# Fitting a minibinder to MreB

The binder covers a patch of MreB where a loop rich in arginine runs beside two helices bearing both greasy and charged side chains. The target is this rod shape-determining protein from Pseudomonadales, and the binder is a helical chain of 63 residues.

Target sequence: MRKALTVELYVKVATDTFRISLLSEPGREQSFRSTEVFTTRRLLVGEFSIAENCLKKAIASVVGKSLIPKSVAVVIHPEEMVDGGLSQVEERIYRELCYGAGARKVALWVGKDLSPSELRKLLDKV

Starting binder: MSEFKYLMEIYQEILRGKGIDRFRKNPTPDQLDRLQQKIEEYLSGRIDEREALEAVNEILKER

Folding the sequences together gives this model.
Amino acid sequence: MRKALTVELYVKVATDTFRISLLSEPGREQSFRSTEVFTTRRLLVGEFSIAENCLKKAIASVVGKSLIPKSVAVVIHPEEMVDGGLSQVEERIYRELCYGAGARKVALWVGKDLSPSELRKLLDKV
Amino acid sequence: MSEFKYLMEIYQEILRGKGIDRFRKNPTPDQLDRLQQKIEEYLSGRIDEREALEAVNEILKER
Repeated sequence: MRKALTVELYVKVATDTFRISLLSEPGREQSFRSTEVFTTRRLLVGEFSIAENCLKKAIASVVGKSLIPKSVAVVIHPEEMVDGGLSQVEERIYRELCYGAGARKVALWVGKDLSPSELRKLLDKV
Repeated sequence: MSEFKYLMEIYQEILRGKGIDRFRKNPTPDQLDRLQQKIEEYLSGRIDEREALEAVNEILKER
């Protein structure tokens, strides 16, 4: 049986942008701005396929190639359009976005930035 | 997952407010409101994929 490695990512979402860091390297955040607009007046992720394509490429860039199969776990953290909390519709969109971009585990967070230990606690619950 | 994207595309077109380009005949404003409600029920987990697709198809056949 092949040994699987888990790559844990912290993904922050802003207007037309994903900022991604490895939990193992929190100081090395990378910013990925979508070439096409995905944020709309009503939803931060308003154009799902555009956002999904951007995130998929971004995750691939951060994770890189490996001879060992990797499992990707994501904490997704919307930073905009979160006043009053997220609706169940919005929560579903973020989870589906991450799964479509290649994640096997997804945790959703809204609030202040989390430390790596707090992020791991969230991922352990899913 | 492909049925999620189909319903999500319809939802996004409704929210754009310019009709639904994927249909040869644009839904009426009443049909758009009911489509939006059904798709939101699906996305929030209140109805499943099969029920959502059936409801969407029934609304679109009203002509």

The binder's first helix lies across the target's loop (T40 to E47) and helical residues such as F48 and I93. Its second helix meets target Q88, V89 and R92. Every structure and binding outcome here is computed, and none is measured. Each candidate is built on the best design so far, called the reference.

## The hydrophobic patch

Candidate 1 combines K5Y, Y11F, L15I and L43F. Binder K5 forms a salt bridge with target E52, Y11 touches target V89, L15 touches target L43, and the binder's own L43 rests on target V89 and R92. The predicted interaction loses much of its strength against the reference. Y5 trades the salt bridge for a hydrogen bond, and binder Y42 loses a hydrogen bond to R92. Either loss may contribute.

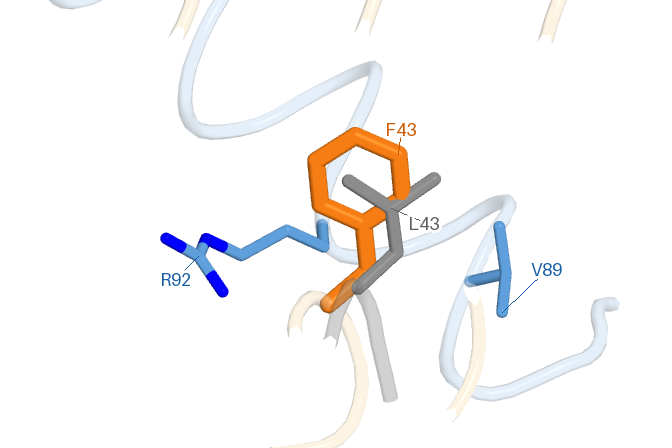
Binder L43F beside target V89 and R92, with the old side chain gray, the new one orange and target residues blue. Dashes in these pictures mark polar contacts in a single prediction; the text counts only contacts that most of the models share.

Candidate 2 carries F4Y, M8I, L15G and L43F. Besides the two leucines, it changes F4, which lies against target F48, R92 and E96, and M8, which meets target F48 and I93. This binder is expected to stick far worse than the reference. It has no reliably modelled position, so the cause is unclear.

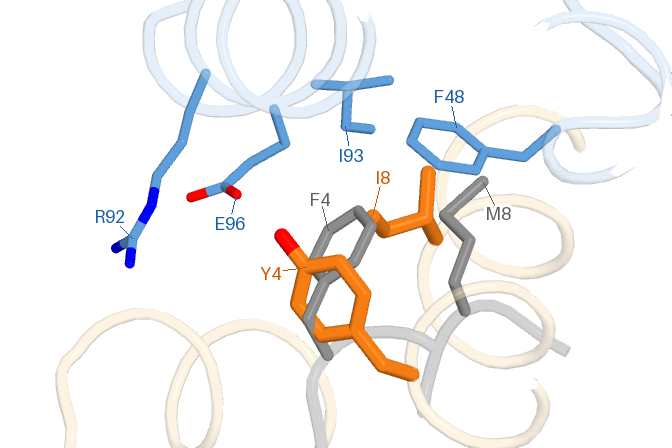
Binder F4Y and M8I among target F48, R92, I93 and E96.

## The charged loop and its surroundings

Candidate 3 makes R16E and E54K. Binder R16 pairs with target E47, while E54, on the third helix, has no lasting contact. Adding these mutations should make binding tighter, and both carry forward. E16 now touches target T40 and forms a salt bridge with target R41, while binder K18 takes over E47. An acid probably suits this arginine-bearing stretch, though E54K could also contribute.

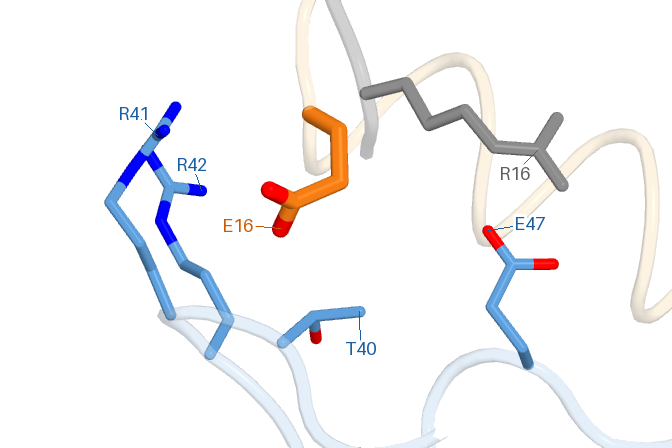
Binder R16E near target T40, R41, R42 and E47.

Candidate 4 brings Q12N, G19P, S44T and R46K. Binder Q12 touches target T40 and G46, and S44 touches target Q88. G19 and R46 sit in binder loops without steady contacts. According to the structural model, the set increases binding, and it becomes the reference. The shorter N12 hydrogen-bonds to target E47, T44 also reaches target V89, and binder Y11 gains contact with target L43. The repositioned amide and threonine's extra methyl plausibly help, but neither is tested alone. P19 and K46 make no steady contact, and E16 no longer shows its bridge to R41.

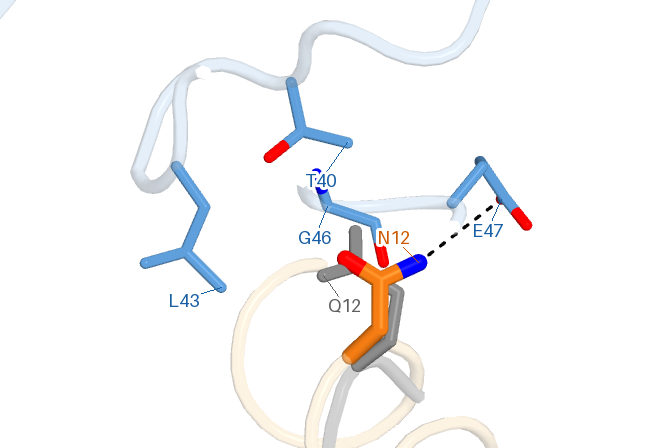
Binder Q12N beside target T40, L43, G46 and E47.

Candidate 5 tries F4L, K5R, E16P and Y42F. Binder F4 and K5 share target F48, E16 touches target T40, and Y42 hydrogen-bonds to target R92. The combination is a large predicted loss for binding, with no trustworthy placement. Proline may disturb the first helix, and phenylalanine lacks tyrosine's hydrogen-bonding hydroxyl.

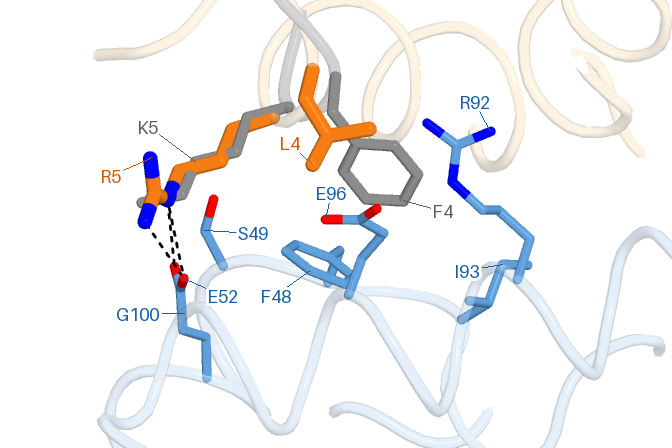
Binder K5R and F4L with target residues including F48, E52, R92 and E96.

Candidate 6 restores two starting residues through N12Q and E16R, replacing the side chains that meet target G46, E47 and T40. Once these are made, the modelled interaction is undermined. Q12 hydrogen-bonds to the backbone of target F48 and R16 reclaims E47, but binder K18 loses its salt bridge and Y11 leaves target L43. This suggests that N12, E16 or both contributed to the earlier gains.

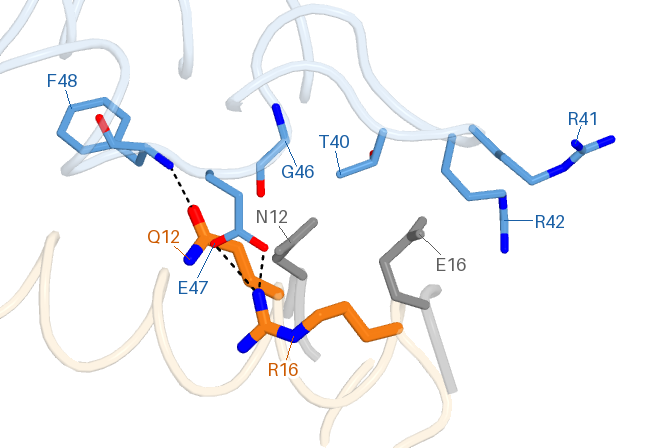
Binder N12Q and E16R near target T40, R41, R42, G46, E47 and F48.

## Along the binder's first helix

Candidate 7 has F4V, N12H, L15K and Y42Q. In the reference, F4 covers target F48, N12 bonds to target E47, L15 lies on target R42 and L43, and Y42 bonds to target R92. The computed interaction falls far below the reference in strength. H12 adds loop contacts, but V4 keeps only target E96, K15 merely grazes R42, and Q42 retains just the backbone hydrogen bond. Lost hydrophobic packing probably outweighs the additions.

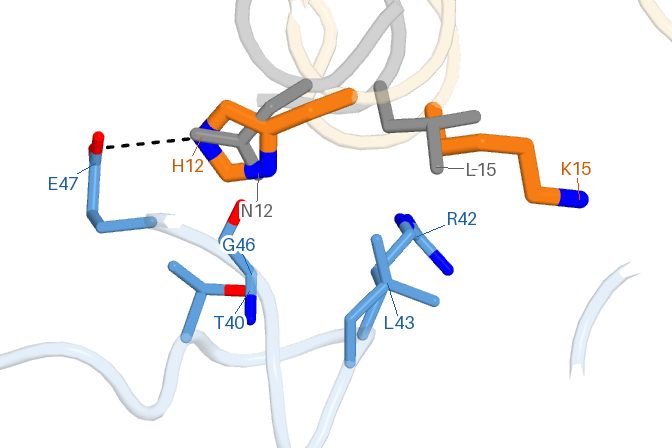
Binder N12H and L15K against target T40, R42, L43, G46 and E47.

Candidate 8 introduces F4Y, N12H, E16K and L43T, at positions whose target partners include F48, E47, T40 and V89, respectively. This binder is predicted to hold on far worse than the reference, and its placement is uncertain. Lysine may be unwelcome near the loop's arginines, and threonine offers V89 less greasy surface.

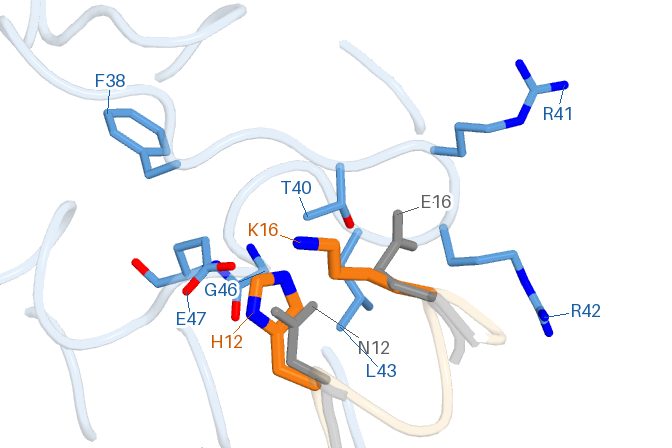
Binder N12H and E16K, laid onto the reference pose, near target T40, R41, R42 and E47.

Candidate 9 applies F4Y, M8T, Y11E and L43R to residues that together cover target L43, F48, V89 and I93. These mutations should make binding much weaker. No dependable complex emerges, perhaps because polar and charged groups are costly to bury against such oily side chains.

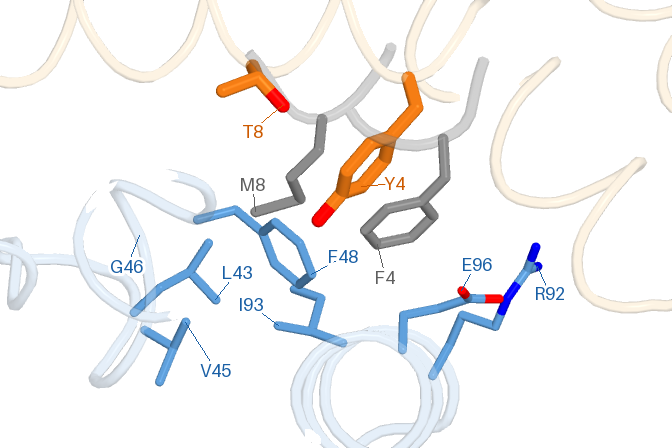
Binder F4Y and M8T, laid onto the reference pose, near target F48, R92, I93 and E96.

## The binder's leucines and their neighbors

Candidate 10 pairs L15K with L43A. The first leucine contacts target R42 and L43, and the second contacts target V89 and R92. In the model, the pair sharply decreases binding. K15 loses target L43, while A43 keeps V89 and the backbone hydrogen bond but stops packing against R92. Binder M8 also slips off target F48. New hydrogen bonds form at the loop, yet they apparently cannot replace the leucines' nonpolar bulk.

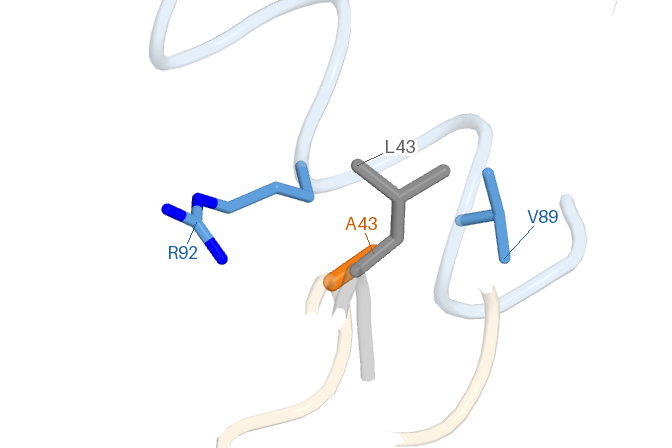
Binder L43A beside target V89 and R92.

Candidate 11 uses L15I, E16Y, Y42F and L43M. Binder L15 and E16 face the target loop, while Y42 and L43 hold target R92. The set is a large computed loss for binding. Y16 contacts the loop extensively, but F42 loses the side-chain hydrogen bond to R92 and binder T44 leaves target V89. Those losses may matter, although the contacts do not readily explain so large a drop.

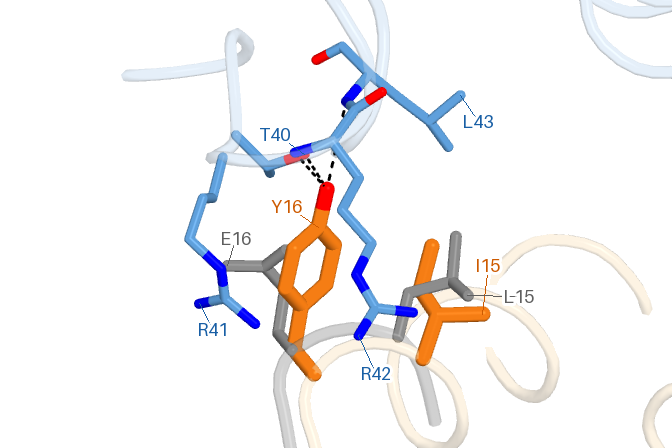
Binder E16Y and L15I against target T40, R41, R42 and L43.

Candidate 12 makes Y11F, N12H, L15R and E16L, all at residues touching the target loop between T40 and E47. With these in place, the predicted interaction is severely undermined, and the binder cannot be placed with confidence. One possible cause is repulsion between the new R15 and target R42.

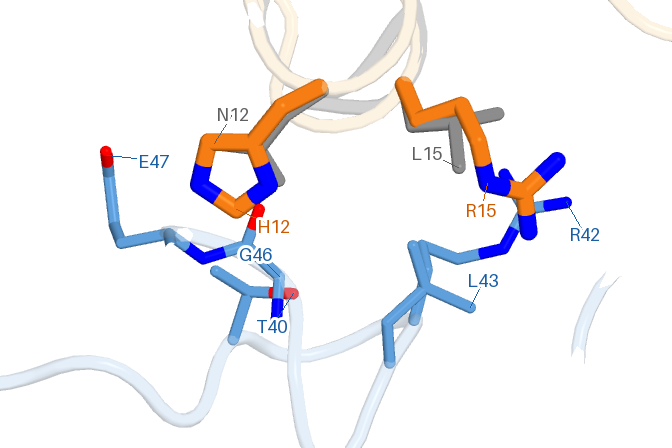
Binder N12H and L15R, laid onto the reference pose, near target T40, R42, L43, G46 and E47.

Candidate 13 carries Y11T and L43F, changing two residues that share target V89. Its interaction is expected to lose a great deal of strength against the reference. The bound arrangement is unresolved, but shrinking one side chain and enlarging the other may spoil the fit around V89.

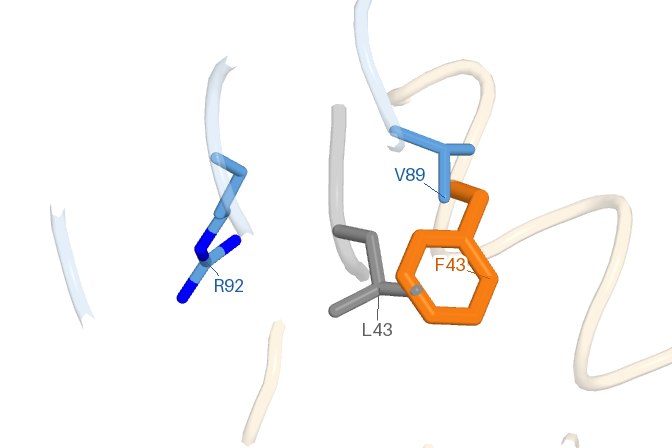
Binder L43F next to target V89 and R92.

## Around target F48 and R92

Candidate 14 combines F4R, M8I, E16F and L43A. Binder F4 and M8 share target F48, E16 meets target T40, and L43 meets target V89 and R92. The modelled binder sticks far worse than the reference and finds no convincing position. Arginine at position 4 would put positive charge near R92, which may be part of the problem.

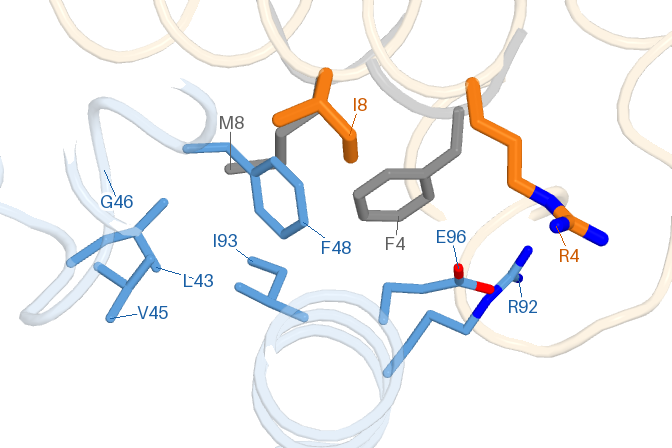
Binder M8I and F4R with target residues including F48, R92, I93 and E96.

Candidate 15 brings F4I, Y11F, K18E and L43N. Binder F4 touches target F48, Y11 and L43 touch target V89, and K18 pairs with target E47. Adding this set should weaken binding greatly. The new contacts are too uncertain to read, but E18 could repel E47, and asparagine is probably a poor partner for V89.

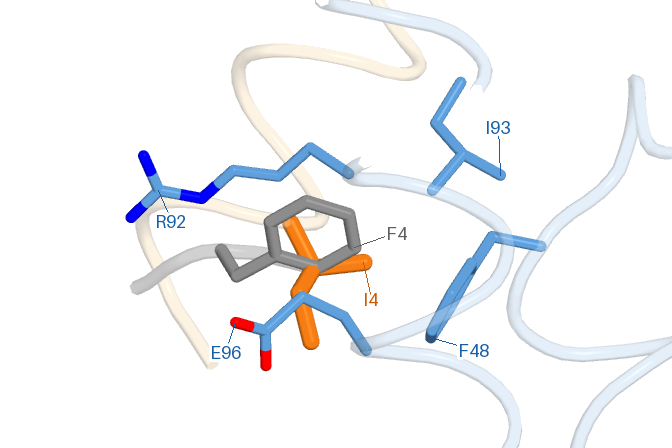
Binder F4I among target F48, R92, I93 and E96.

Candidate 16 has F4W, N12S, L15A and K18E. Binder F4 sits against target F48, R92 and E96, L15 lies on the loop, and N12 and K18 both engage target E47. According to the model, binding decreases steeply. W4 additionally reaches target I93, but S12 and E18 let go of E47, and A15 loses target L43. The looser hold on the loop is a likely cause, though binder L43 also stops packing against R92.

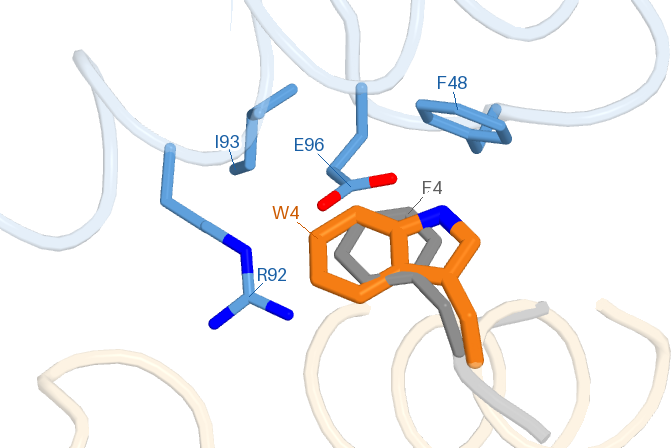
Binder F4W among target F48, R92, I93 and E96.

## The whole interface

The best design is candidate 4, with far better predicted binding than the start. It carries Q12N, R16E, G19P, S44T, R46K and E54K.

Final binder: MSEFKYLMEIYNEILEGKPIDRFRKNPTPDQLDRLQQKIEEYLTGKIDEREALKAVNEILKER

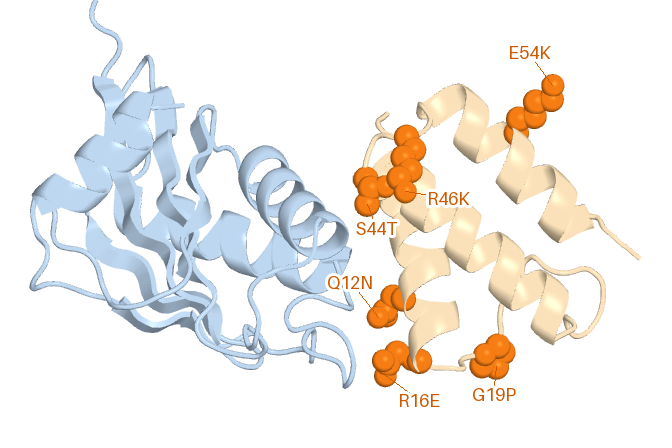
The final complex, with the target pale blue, the binder pale orange and side chains that differ from the start as orange spheres.

The predictions favor a hydrophobic core, with binder F4 and M8 over target F48, Y11 and L15 on target L43, and binder L43 against target V89 and R92. Every candidate that altered this core fared far worse in the model, although mutations always came in groups, so no single residue is proven essential.

Around the core, they favor a short amide at binder position 12 and lysine at 18 for target E47, lysine at 5 for target E52, and glutamate at 16 beside the loop's arginines. On the second helix, they favor tyrosine at 42 to hydrogen-bond with target R92 and threonine at 44 against target Q88 and V89. They argue against shrinking or charging the core, placing positive charge at 16, or giving up hydrophobic packing for extra hydrogen bonds to the loop.